# Nanobody substitutions against ribosomal protein bS20

The target is small ribosomal subunit protein bS20 from Acidobacteriota.

Target sequence: MAKRTKSALKANRQNIKRRAHNRQMRSTLRSALKSIRASLDAKDLTGAKAALRRTVSIVDKMATKGIIHRNTAARYKSRIAGRLTKTAV

Starting nanobody, numbered sequentially along the chain: EVQLVESGGGLVQAGGSLRLSCAASGSTISTSRLGWYRQAPGKQRVVVASISSTGITDYSNSVKGRFTISRDNAKNTVYLQMNSLKPEDTAVYYCWLEDEYFEEYWGQGTQVTVSS

A model of the two together, with the target as the first chain:
């Protein structure tokens, strides 16, 4: 097969876009984790709680899109919640 | 996989000092929060000290002023300097690491025994 079909060219463009989106989602998660961790380490509970909603939303989106397994998403949320409990005490 | 190996435990007289070390492998500690927990016989494991990736420390009330946690990122090692030891400090001391994804890792523990 020396030539791509119109259908194959469209699928390739969508794959490139999908891979770029997935890289952006992973980068966004890494940033969110660093931010909430910085707040927790500084004992800034207000900042950590404010960041929690966004971080959980990112984790849930990644699981829905199949970028991470739902078990991985559940583990991140459980670990973050546990850290908030420990820091509040 | 991250592995933690404690050393420096032993038998010491009350009022004495010990320095615990915990060498990490399988990951750099530079982005990790580190700590020491202890478990006395018949008791639950409780936090003794922690140090953030940026050097912010926290201590339980029972050890404030006597214990100092420190980290050496170049040696991938965390330390607990224990001064003015008391018999109630007798416990198994565990090294603890929390990575940037909040995954926890534990060492095998090292026994510290403080005799009166």
């Amino acid at each position: 097969m020396a030539k791509r079909t119109k259908s194959a060219l469209k699928a390739n463009r969508q794959n490139i876009k999908r891979r770029a989106h997935n890289r952006q989602m992973r980068s966004t998660l890494r940033s969110a984790l660093k931010s909430i961790r910085a707040s927790l380490d500084a004992k800034d509970l207000t900042g950590a709680k404010a960041a929690l909603r966004r971080t959980v939303s990112i984790v849930d989106k990644m699981a829905t899109k199949g970028i991470i397994h739902r078990n991985t998403a559940a583990r991140y949320k459980s670990r973050i919640a546990g850290r908030l409990t420990k820091t509040a005490v | 996989e991250v592995q933690l190996v404690e050393s420096g435990g032993g038998l010491v007289q009350a009022g004495g000092s010990l320095r615990l070390s915990c060498a990490a492998s399988g990951s750099t500690i530079s982005t990790s929060r580190l700590g020491w927990y202890r478990q006395a016989p018949g008791k639950q494991r409780v936090v003794v000290a922690s140090i953030s990736s940026t050097g912010i420390t926290d201590y339980s009330n029972s050890v404030k002023g006597r214990f100092t946690i420190s980290r050496d990122n170049a040696k991938n090692t965390v330390y607990l300097q224990m001064n003015s030891l008391k018999p109630e400090d007798t416990a198994v001391y565990y090294c603890w690491l929390e990575d940037e994804y909040f995954e926890e890792y534990w060492g095998q523990g090292t026994q510290v025994t403080v005799s009166s």

All structures and outcomes here are computed predictions, not measurements, and real binding may differ.

## The CDR3 loop

The first variant modifies the binder through Y101Q, and its predicted affinity holds steady. The CDR3 tyrosine rests against target L33 and Y76, while glutamine keeps only the Y76 contact, suggesting that the ring adds little. The starting design remains the running best.

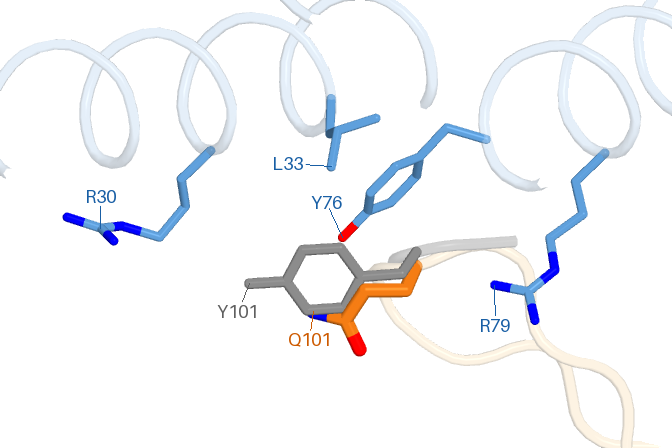
Y101Q near target L33 and Y76, with the old side chain gray, the new one orange and target residues blue. The close-ups each come from a single predicted structure, whose polar contacts are dashed; a bond that most other predictions lack is treated as absent in the text.

Here F102W+E104I raises predicted binding. Like phenylalanine, tryptophan nestles among target L33, I36, R37, L40, R79, I80 and R83, but it adds hydrogen bonds to the backbone of target L33 and, through its own backbone, to R79. Isoleucine gives up a salt bridge with target R79 and only grazes it. Binder E100 now meets target K34, while binder Y101 leaves target L33 and Y76.

The larger ring may suit this partly hydrophobic patch, but neither substitution can take the credit alone. Both are carried forward.

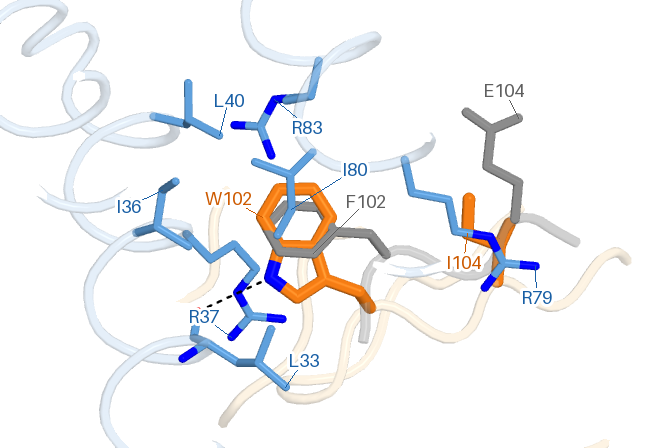
F102W+E104I among target L33, R37, L40, R79 and I80.

Predicted affinity for the Y101D variant goes up. In the running best, the tyrosine lies against target R30 and hydrogen-bonds to it. Aspartate forms a salt bridge instead, plausibly a better match for that positive charge. Binder I56, T57 and D58 also gain contacts with target K43. Y101D is kept.

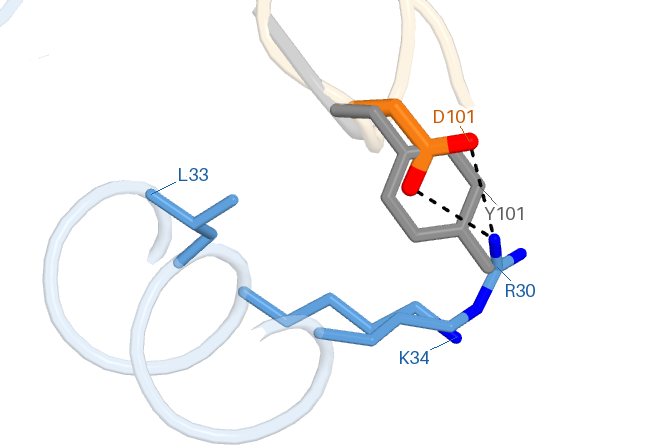
Y101D beside target R30, L33 and K34.

## CDR2 and the center of CDR3

Against the target, the T57V form is predicted to perform on a par with the running best. This CDR2 residue hydrogen-bonds to target K43 through its backbone, which valine does too. Although binder D58 gains a salt bridge with that lysine, there is no clear benefit, and T57 stays.

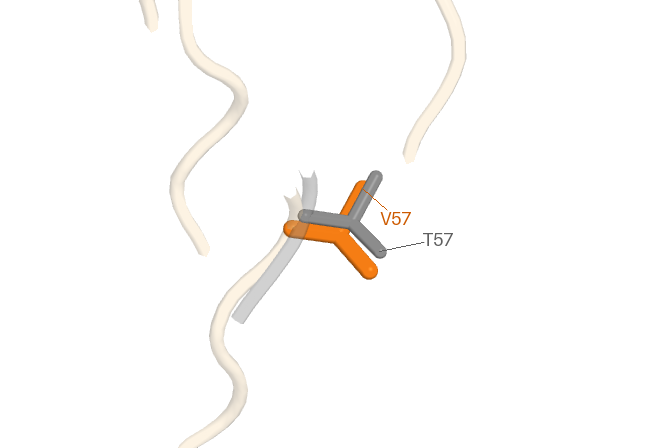
T57V, with no target residue close enough to be drawn.

W102D+I104V makes modelled binding much weaker, and the pair is dropped. Binder W102 had lain against target L33, L40, Y76, I80 and several arginines, with binder I104 against target R79. The variant cannot be placed reliably, so its contacts are unknown. Losing the large ring is a likely cause, though the pair does not isolate it.

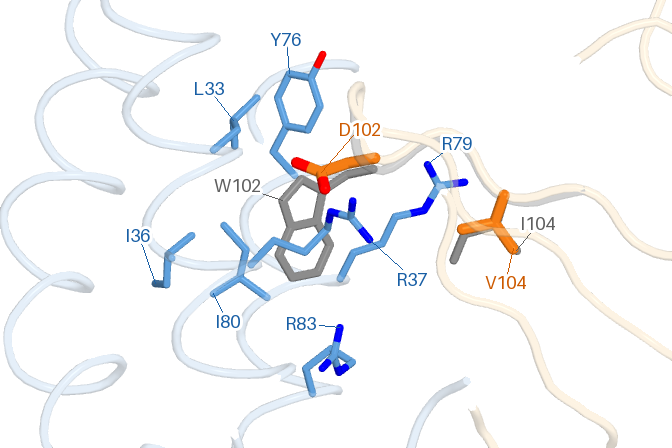
W102D+I104V laid onto the earlier design's pose, near target L33, Y76, R79 and I80.

The predicted binding outlook for D58L+D99G is strongly negative. Binder D58 had leaned on target K43, while D99 in CDR3 only brushed target R37. No dependable binding geometry emerges. Leucine removes a negative charge beside a lysine and glycine may loosen the loop, so either could be responsible. Both aspartates stay.

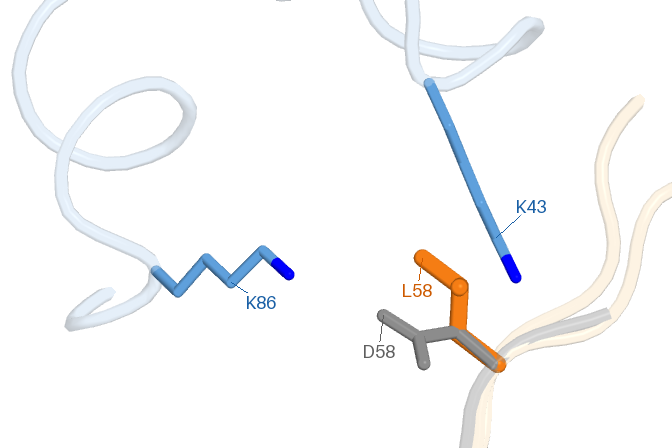
D58L laid onto the earlier design's pose, near target K43 and K86.

With W102E as the binder's only change, predicted affinity falls sharply. The tryptophan's broad contact surface and hydrogen bonds are gone, and the new complex is uncertain. Target R37, R79 and R83 might seem to invite an acid, but the hydrophobic residues among them probably make this a poor place to bury one.

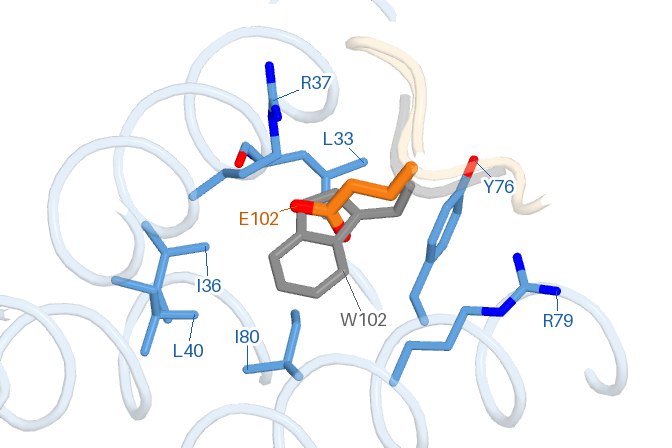
W102E laid onto the earlier design's pose, among target R37, L40, R79 and I80.

Here W102L greatly lowers expected binding, again without a trustworthy placement. Hydrophobicity alone appears insufficient: leucine lacks both the broad, flat ring and the NH group that can bond to the backbone of target L33. W102 stays.

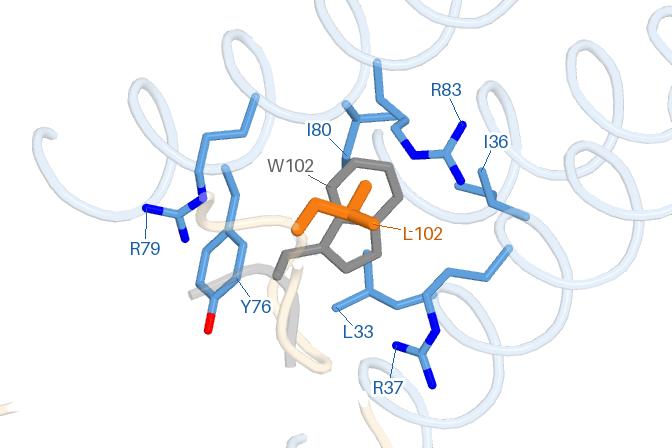
W102L among target L33, I36, Y76 and I80.

## Charged positions across the three loops

Predicted affinity for the E98D variant rises. The CDR3 glutamate forms salt bridges with target R37 and R83 but sits near the negative target D41. The shorter aspartate pairs with R37 and R79, adds a backbone hydrogen bond to R37 and no longer crowds D41, which may relieve repulsion. E98D is carried forward despite some lost contacts, including the salt bridge from binder E100 to target K34.

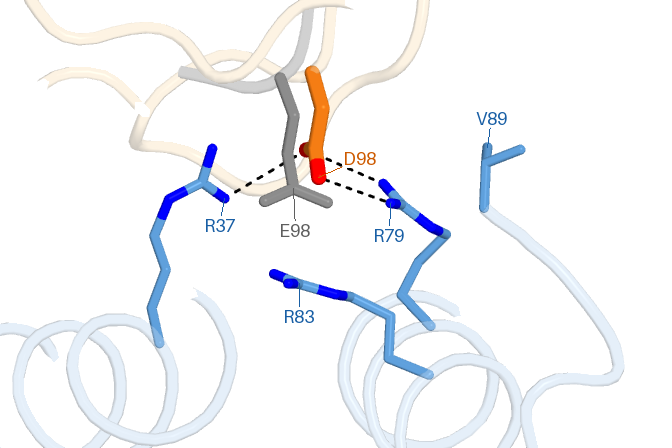
E98D beside target R37, R79 and R83.

The D58W form is expected to perform far worse than the running best. Aspartate had rested against target K43, whereas the variant has no reliable bound arrangement. A bulky, neutral ring may fit poorly beside this lysine.

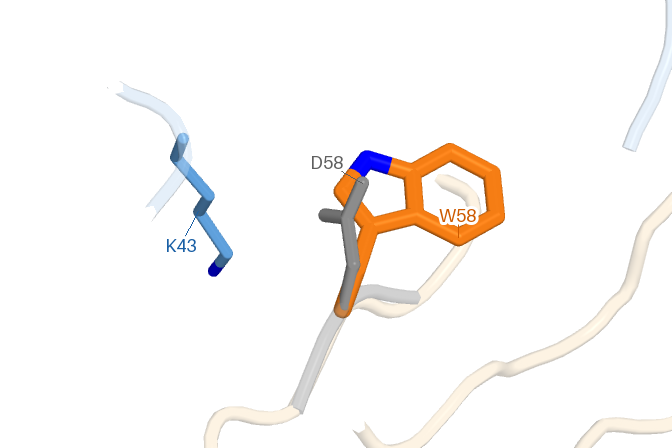
D58W laid onto the earlier design's pose, beside target K43.

R33L makes predicted binding much weaker. Binder R33, in CDR1, lies against target R83 despite the like charges of R83 and nearby R79. Leucine removes that repulsion but scarcely reaches target R37, D41 and R83. Binder D98 also switches a salt bridge from target R79 to R83, and binder I104 loses target V89. The arginine's reach may be worth more than its charge costs.

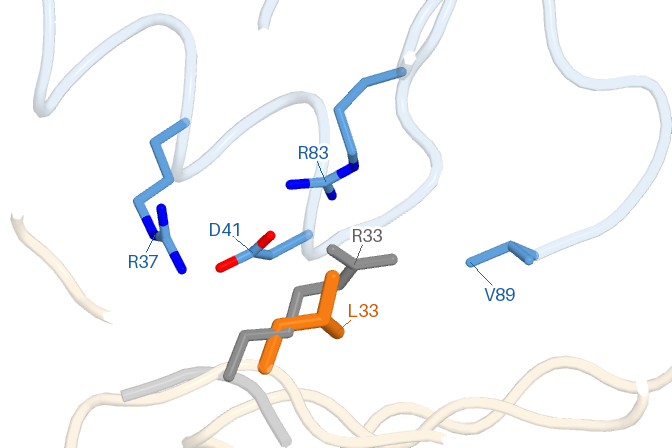
Binder R33L near target R37, D41 and R83.

For D58S, the computed binding outlook is negative. Serine hydrogen-bonds to target K43 and touches target V89, but it cannot offer the lysine an opposite charge. Binder D98 also loses its salt bridge with target R79. These losses may outweigh the new contacts, and D58 is retained.

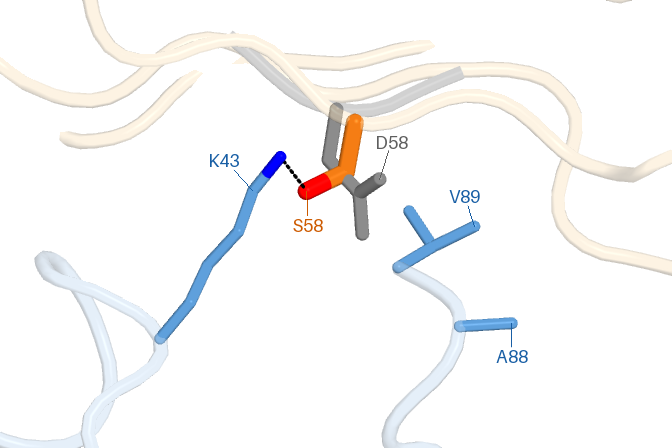
D58S near target K43, A88 and V89.

## The patch around target Y76 and I80

When the binder is modified through W102Y, its predicted affinity drops steeply. Tryptophan had contacted target L33, R37, L40, Y76, R79 and I80, while the tyrosine variant's placement is uncertain. Phenylalanine occupied this site in the starting design, so a smaller ring is not a full explanation. The added hydroxyl may be hard to accommodate.

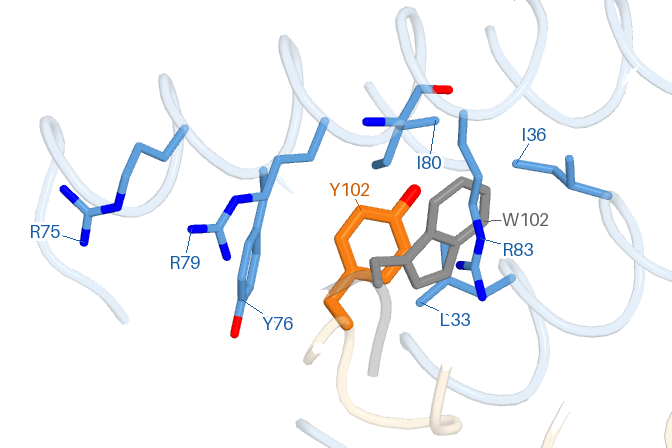
W102Y among target L33, Y76, R79 and I80.

Here W102T lowers modelled binding by a wide margin and leaves no dependable complex to inspect. Small, branched and polar, threonine probably cannot cover the surface that tryptophan spans. The running best keeps W102.

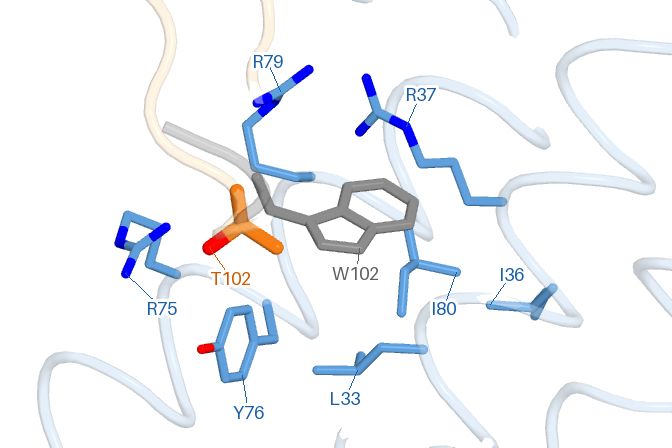
W102T laid onto the earlier design's pose, near target L33, Y76 and I80.

## Around the target's arginines

Predicted affinity for the R33Q variant goes down sharply. The binder arginine had rested on target R83, and with glutamine the nanobody cannot be positioned with confidence. As with leucine, a shorter, neutral side chain seems inadequate, though the contacts do not reveal whether length or charge matters more.

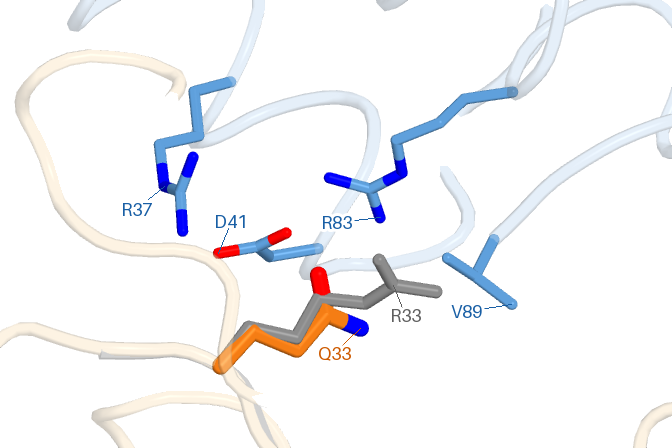
Binder R33Q laid onto the earlier design's pose, near target R37, D41 and R83.

Against the target, the D98Q form is predicted to perform worse than the running best. Glutamine preserves the backbone hydrogen bond to target R37 but loses the salt bridges with R37 and R79. Gains elsewhere, including a salt bridge from binder R33 to target D41, apparently do not make up for the missing charge. D98 stays.

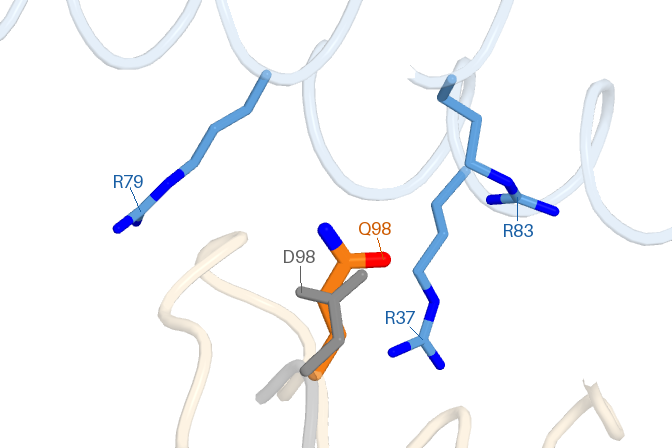
D98Q beside target R37, R79 and R83.

E103R makes computed binding stronger. This CDR3 position trades a salt bridge with target R75 for a like-charge contact, so its own interactions do not explain the gain. The benefit may come from binder D101, which gains a salt bridge with target R75 and both touches and hydrogen-bonds to target Y76. E103R is kept.

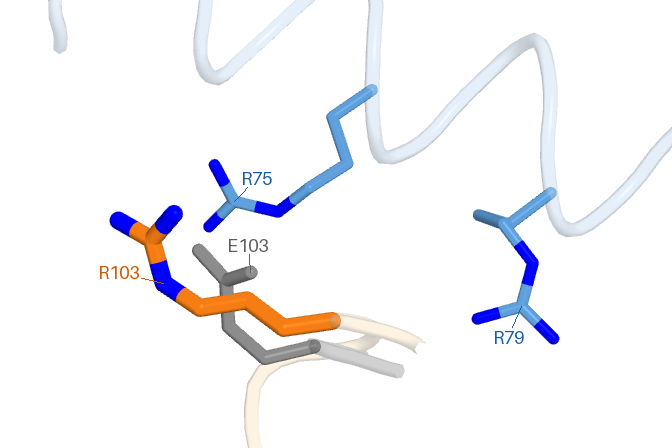
E103R beside target R75 and R79.

## The whole interface

The best design overall carries E98D+Y101D+F102W+E103R+E104I. It is predicted to bind far better than the start, and its interface is modelled with confidence.

Final sequence: EVQLVESGGGLVQAGGSLRLSCAASGSTISTSRLGWYRQAPGKQRVVVASISSTGITDYSNSVKGRFTISRDNAKNTVYLQMNSLKPEDTAVYYCWLDDEDWRIYWGQGTQVTVSS

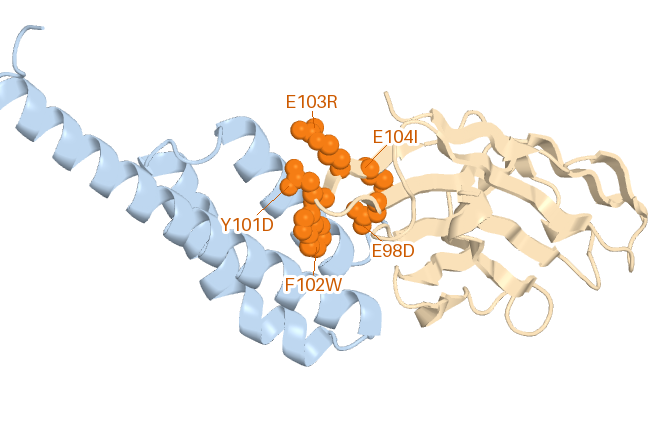
The final complex, with the target pale blue, the binder pale orange and side chains that differ from the start as orange spheres.

The predictions favor tryptophan at binder position 102, set against target R37, L40, Y76, R79 and I80. Around it, they favor aspartates: binder D98 for target R37 and R79, D101 for target R75 and Y76, and D58 for target K43. They also favor keeping binder R33, which in the final design pairs with target D41 and lies against R83.

Arginine is preferred to glutamate at binder position 103, possibly because it frees target R75 for another partner. Binder I104 contacts target R79 and V89, though its separate contribution is unknown. Position 57 bonds through its backbone and accepts threonine or valine.

The predictions disfavor acids, leucine, threonine or tyrosine at 102, leucine or glutamine at 33, and removing the negative charge at 58 or 98. They also argue against matching charges by rule, since two useful binder arginines sit right beside the target's own.